The starting design was an antibody Fv modelled against a bacterial acyl carrier protein. Nothing here was measured: the structures and outcomes alike were computed.

Target sequence: MQEKLLDIINSIKRNKFEDQFLELKPEQQLREDLNFDSFDLAELTVKIEEEFGVDIFEDGLVNSVHEIYAKL

Starting design: VH: EVQLLESGGGLVQPGGSLRLSCAASGFTFSKFLMSWVRQAPGKGLEWVSAIYSNGGVTYYADSVKGRFTISRDNSKNTLYLQMNSLRAEDTAVYYCVKELAPTTGGDPDDDESWGRGTTVTVSS VL: QSVLTQPPSVSEAPGQRVTIACSGSSSKIGIVLVSWYQQLPGKAPTLLIYYNFVRQSGVSDRFSGSKSGTSASLAISGLQSEDEADYYCAAFDVSQKTMVFGGGTKVTVL

In silico complex, binder last:
Amino acid sequence: MQEKLLDIINSIKRNKFEDQFLELKPEQQLREDLNFDSFDLAELTVKIEEEFGVDIFEDGLVNSVHEIYAKL
Amino acid sequence: EVQLLESGGGLVQPGGSLRLSCAASGFTFSKFLMSWVRQAPGKGLEWVSAIYSNGGVTYYADSVKGRFTISRDNSKNTLYLQMNSLRAEDTAVYYCVKELAPTTGGDPDDDESWGRGTTVTVSS
Amino acid sequence: QSVLTQPPSVSEAPGQRVTIACSGSSSKIGIVLVSWYQQLPGKAPTLLIYYNFVRQSGVSDRFSGSKSGTSASLAISGLQSEDEADYYCAAFDVSQKTMVFGGGTKVTVL
Repeated sequence: MQEKLLDIINSIKRNKFEDQFLELKPEQQLREDLNFDSFDLAELTVKIEEEFGVDIFEDGLVNSVHEIYAKL
Repeated sequence: EVQLLESGGGLVQPGGSLRLSCAASGFTFSKFLMSWVRQAPGKGLEWVSAIYSNGGVTYYADSVKGRFTISRDNSKNTLYLQMNSLRAEDTAVYYCVKELAPTTGGDPDDDESWGRGTTVTVSS
Repeated sequence: QSVLTQPPSVSEAPGQRVTIACSGSSSKIGIVLVSWYQQLPGKAPTLLIYYNFVRQSGVSDRFSGSKSGTSASLAISGLQSEDEADYYCAAFDVSQKTMVFGGGTKVTVL
């Protein structure tokens, strides 16, 4: 679970030519800490649905790594 | 107050070029993804292009890919759209858009804002 | 060839509720994070709803969004004459790395 999410996030960072993470911390914010814009959030949503079968934005705003985990 | 002022529109022949500018103020320009959206006369909205806050990644609609180049100068708070090889179907009002921040807590400065648009007419 | 399909128009009496559907095309892959825009006559569009159901600052709670599968909906309750406008849904197409708009819906207040 955690390693799969890390792979997804690092895939997005790689496509942006940004540094990759060795680990994710629960408190990291998608915008402020991961530097994700709306296109990145759209990609994240699709990749999480493909991997875990869950739409993390279906019934709530998600802003942090631990909030993603709470939806999985 | 957030302000987005587009300029550079005009009449151009097919095959010609134009460069649109969008002067931004009232927010920290370098924090936001910016985009261009166009609307042909009497038609709906069409997304054209977007650029990351740092300018490192760009996105284009298929209809403009290879002909249009989006860019930004964060030191001048200005968004650009270089339009080459213009066609009649590029005729539209072009809107500059400040995209919303993903984690808004109701702060108006984080809201999405649109300029008034600049008109491009491609006609022989 | 809009990927997002909207009815071209809807009409209702003042005070009533109107809903506008926004449906994905035959392809569901990568169409996410639905937004809704209002365009008053002669004006630039303004964002009402983003990320399926979140209202932007200053947007009346008469406007609400919802999503189920590949279909999304904008509802306007307590319909008023100033709500007469064109309404567009939009979403991200992740496979193409683009944003796409629906064809627009004209709301008429009877």

Binder residues carry H: for the heavy chain or L: for the light, numbered sequentially along each; target residues have no prefix. H:L33, H:W47, H:A50, H:Y59 and L:F92 surrounded F39, on a target helix. L:V32, L:L33 and L:V94 followed that helix around A42, while L:Y51 and L:F53 met the loop from F57 to L61. H:Y52 lay against K16 and D37, and the third heavy-chain loop reached R31.

The first candidate carried L:L33F/L:F92I, which appeared to leave predicted affinity higher. L:F33 kept the leucine's contacts with L41, A42 and F57 and added T45, while the smaller L:I92 still covered S38, F39 and A42. The added ring may have filled this largely nonpolar patch better, though neither replacement was tested alone. H:K31 lost a backbone hydrogen bond to R31, and L:V32 left V46. Both replacements were carried forward.

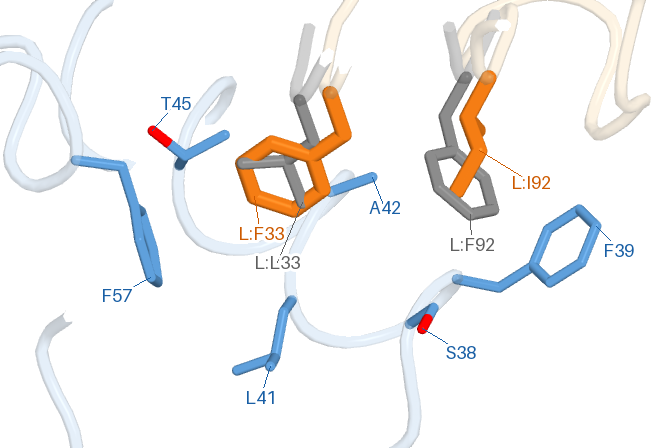
L:L33F/L:F92I beside F39, L41, A42 and F57, with old side chains gray, new ones orange and target residues blue. Only one of the repeated predictions is pictured each time, with dashes for its possible hydrogen bonds; a bond that most other predictions lack is treated as absent in the text.

Set against the best design so far, H:G56P/H:P102F/L:F33V was inferior in predicted binding. H:P56 settled against F17, and H:F102 reached D37 and S38 as well as L41. However, L:V33 held only A42, giving up L41, T45 and F57, a loss that may have outweighed the heavy-chain gains.

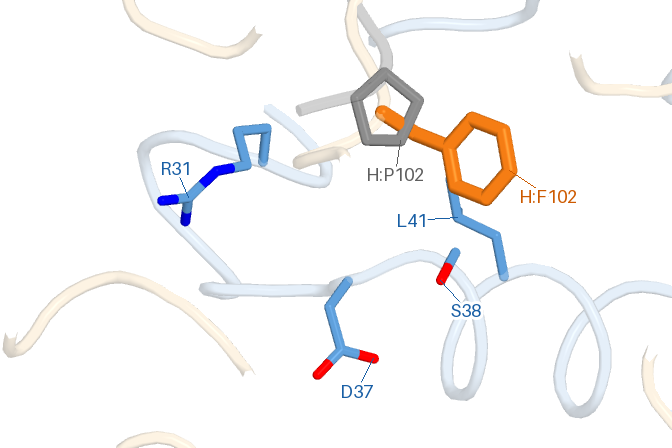
H:P102F with R31, D37, S38 and L41.

The binder was next changed by H:V57P/L:I29L/L:V32P, and modelled binding was impaired. H:P57 still met K16, L:L29 lost a marginal contact with V46, and L:P32 extended from A42 to T45 and V46. These contacts did not explain the decline.

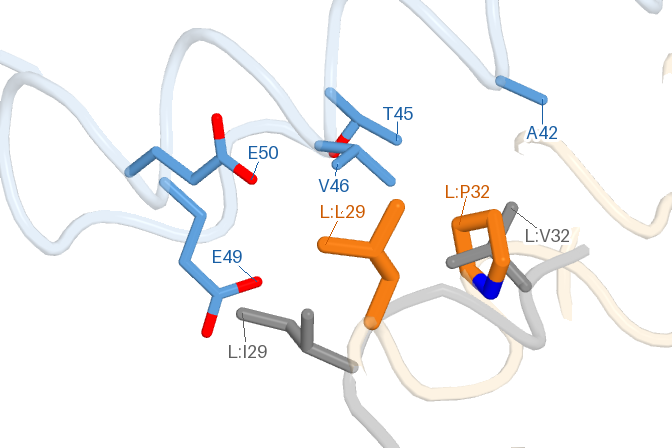
L:V32P/L:I29L near A42, T45 and V46.

H:A101P/H:T104P/L:Y50G seemed to raise predicted affinity. H:P101 stayed against R31, and H:P104 rested on L61, which the threonine had only grazed. The framework replacement L:Y50G removed a faint contact with L61. The prolines may have stiffened the loop in a useful shape, but their share could not be separated from the glycine's. All three were kept, although H:W47 lost F39, L:F33 lost T45 and L:Y51 lost F57.

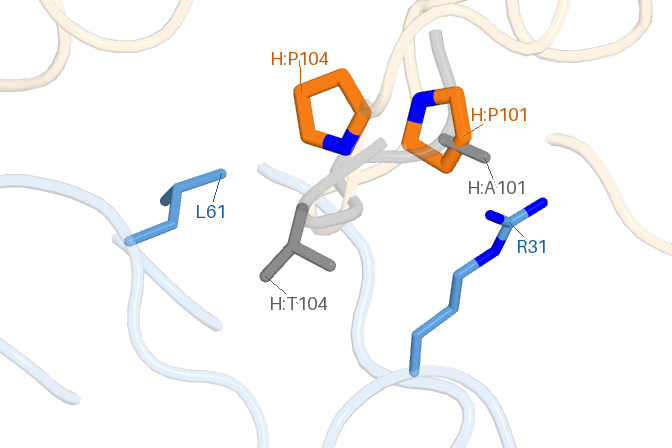
H:T104P/H:A101P with R31 and L61, the old binder laid onto the new pose.

Compared with this new best design so far, H:Y59W/L:F53L was predicted to bind less well. Tryptophan met F39 as tyrosine had, and leucine, like phenylalanine, only skimmed the loop around E58 and G60. Such similar contacts offered no clear cause.

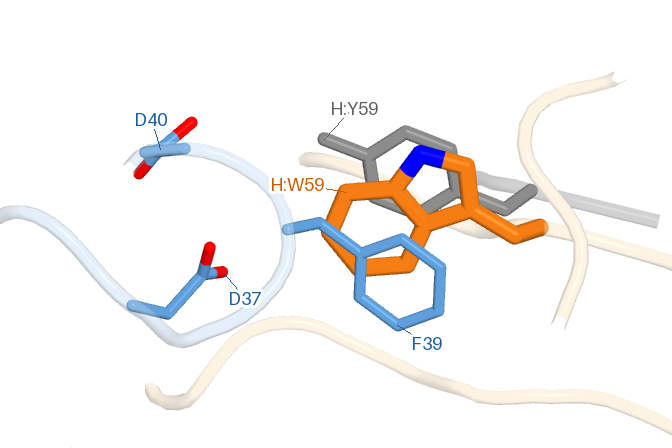
H:Y59W beside D37, F39 and D40.

The next candidate introduced L:F33Y/L:V94G, and computed binding weakened. L:Y33 retained the ring's contacts and added a hydrogen bond to the L41 backbone, while L:K67 gained a salt bridge with D55. Glycine, however, scarcely reached A42, E43 and V46, which valine had covered. Uncovering that stretch of helix was a plausible cost.

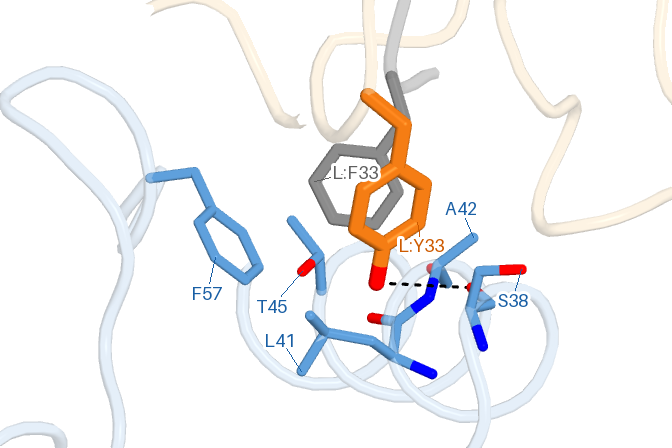
L:F33Y among L41, A42, T45 and F57.

H:F32L/L:Y51D/L:V94G appeared to leave predicted affinity lower. Glycine again loosened contact with the helix, L:D51 kept L61 but lost S38, and H:L32 no longer brushed R31. The salt bridge to R31 passed from H:D110 to H:E99. A second decline involving L:V94G suggested that the valine mattered, without isolating it.

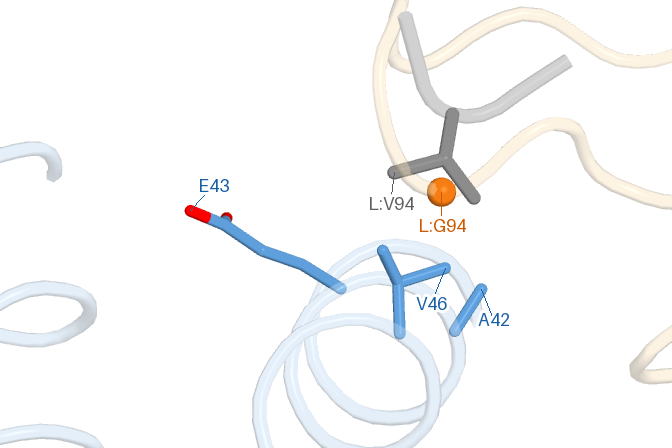
L:V94G opposite A42, E43 and V46.

Against the best design so far, L:F53R/L:T98W was far inferior in modelled binding. Both positions remained peripheral, L:R53 near E58, D59 and G60, and L:W98 near F39. Arginine formed no salt bridge despite its acidic neighbours. Elsewhere, H:Y52 lost its hold on K16 and H:D110 its salt bridge with R31, so the damage may have been indirect.

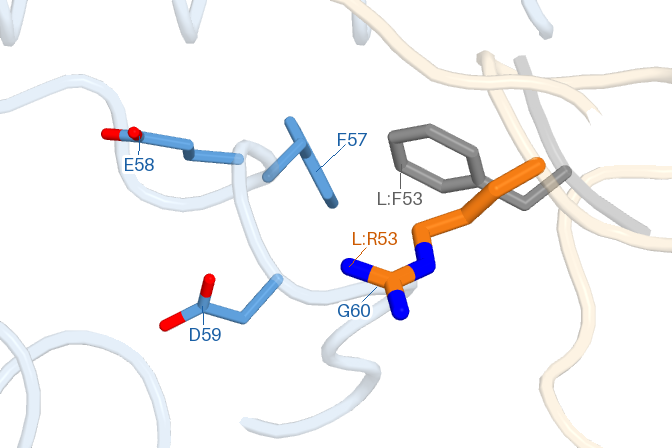
L:F53R by the loop from F57 to G60.

With H:F32N/L:F33V/L:T98I, predicted binding fell. Valine again reached A42 but neither L41 nor F57, H:N32 lost a slight contact with R31, and L:I98 stayed at the fringe of F39. The pose also shifted, taking H:P101 off R31, which made the shorter side chain at L:33 only one possible cause.

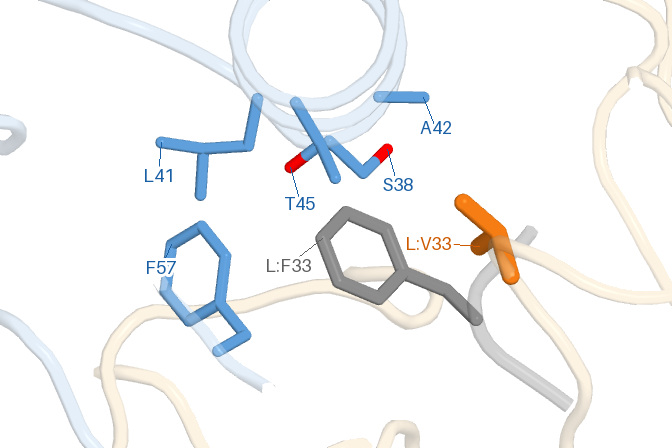
L:F33V with L41, A42, T45 and F57.

H:P102Y/L:F33D/L:F53Y seemed to leave predicted affinity much lower. H:Y102 left D37 and spread over L30, L41, F57 and V62, while L:Y53 hydrogen-bonded to the backbone of F57, E58 and G60. L:D33, in contrast, lost A42 and only grazed L41 and F57. Placing a charge beside these nonpolar residues probably cost more than the new contacts returned.

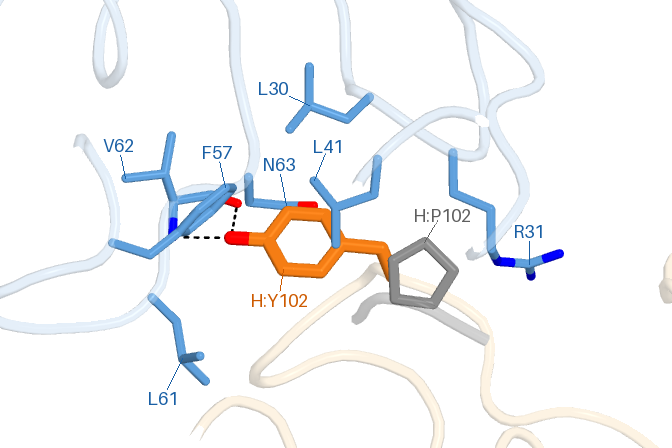
H:P102Y among L30, L41, F57 and V62.

The H:L33Y/H:Y52H/L:F33I candidate fell short of the best design so far in computed binding. H:Y52 had hydrogen-bonded to K16, E18 and N35, whereas the shorter histidine held only N35. H:Y33 kept D37 but lost F39, and L:I33 lost L41. Either the thinner polar network or the reduced nonpolar contact could have been responsible.

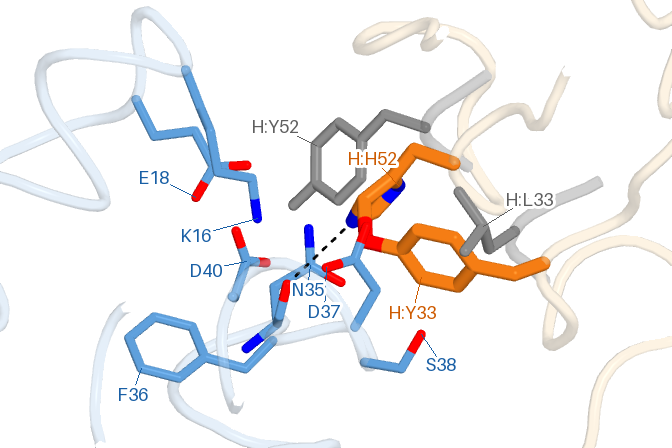
H:Y52H/H:L33Y near K16, E18, N35 and D37.

The binder was then changed by H:L33N/H:P102T/L:F33I, and a large predicted impairment followed. H:N33 hydrogen-bonded to D37, and H:T102 to the F36 backbone. Yet H:N33 no longer touched F39, and L:I33 again missed L41. Polar groups must shed water to bond at an interface, so the new bonds may have compensated poorly for the lost hydrophobic contact.

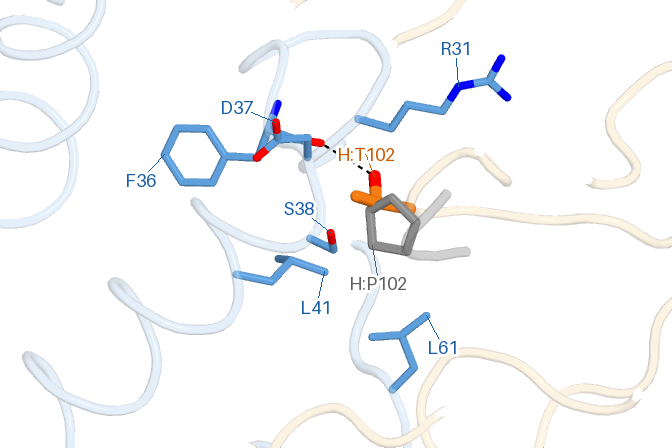
H:P102T beside F36, D37 and L41.

H:Y59F/H:P102N/H:T103L appeared to lower expected affinity. H:F59 preserved the F39 contact, and H:L103 kept R31 while exchanging N63 for L61. H:N102 made no lasting contact where proline had met D37 and L41. That gap was a plausible cause, though H:P101 also left R31 and H:Y52 rearranged its hydrogen bonds.

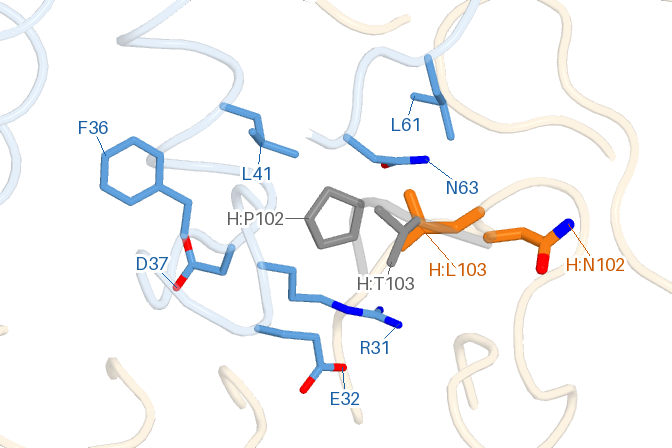
H:T103L/H:P102N with R31, D37, L41, L61 and N63.

Set beside the best design so far, H:Y59N/L:N52Y was the weaker predicted binder. L:Y52 gained firm contact with F57 and G60, but H:N59 no longer reached F39. H:Y52 also lost hydrogen bonds to K16 and the N35 backbone, and L:Y51 left L61. The added loop contact apparently did not offset these losses.

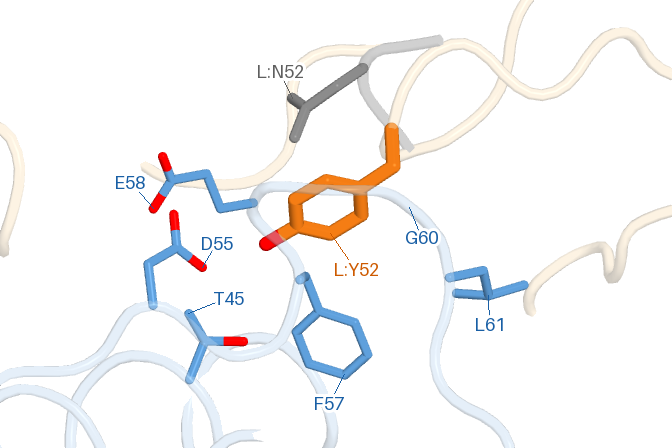
L:N52Y near F57, G60 and L61.

After the replacements H:Y59P/L:I92R, modelled binding declined. L:R92 hydrogen-bonded to S38 and still lay against F39 and A42, but proline lost the F39 contact. H:Y52 shed the same hydrogen bonds as in the previous candidate, while gaining one to D40. Removing a ring beside F39, introducing a charge there, or both may have been unfavorable.

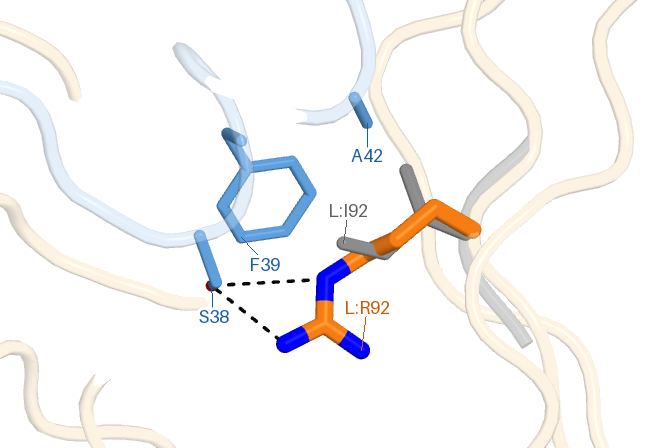
L:I92R beside S38, F39 and A42.

The best design overall was the fourth candidate, carrying H:A101P/H:T104P/L:L33F/L:Y50G/L:F92I. It was predicted to bind better than the start, and its interface was modelled with confidence.

Final design: VH: EVQLLESGGGLVQPGGSLRLSCAASGFTFSKFLMSWVRQAPGKGLEWVSAIYSNGGVTYYADSVKGRFTISRDNSKNTLYLQMNSLRAEDTAVYYCVKELPPTPGGDPDDDESWGRGTTVTVSS VL: QSVLTQPPSVSEAPGQRVTIACSGSSSKIGIVFVSWYQQLPGKAPTLLIGYNFVRQSGVSDRFSGSKSGTSASLAISGLQSEDEADYYCAAIDVSQKTMVFGGGTKVTVL

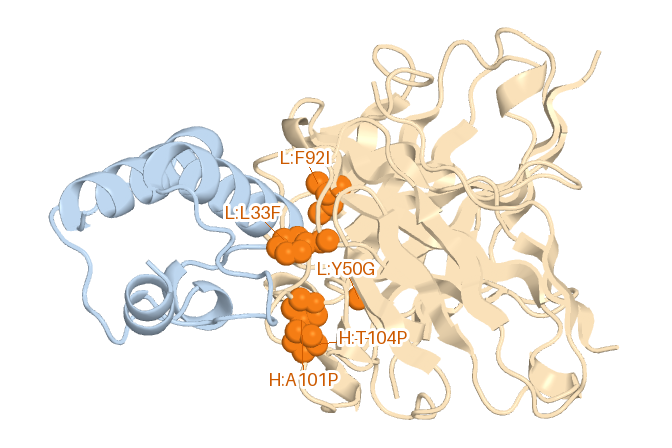
The final complex, with the target pale blue, the binder pale orange and side chains that differ from the start as orange spheres.

Because replacements always came in groups, the preferences at single positions remained inferences. The predictions favored nonpolar cover along the target helix: leucine at H:33 and tyrosine at H:59 against F39, isoleucine at L:92 over F39 and A42, valine at L:94 over A42, E43 and V46, and phenylalanine at L:33 spanning L41, A42 and F57. They also favored prolines at H:101, H:102 and H:104, meeting R31, D37, L41 and L61, with L:Y51 against S38 and L61. Polar anchoring came from H:Y52, bonded to K16, E18 and N35, and from H:D110, paired with R31.

The predictions disfavored combinations that put a smaller or charged side chain at L:33, removed the side chain at L:94, replaced H:P102, shortened H:Y52 or withdrew H:L33 or H:Y59 from F39. New hydrogen bonds and salt bridges did not rescue candidates that gave up this central nonpolar contact.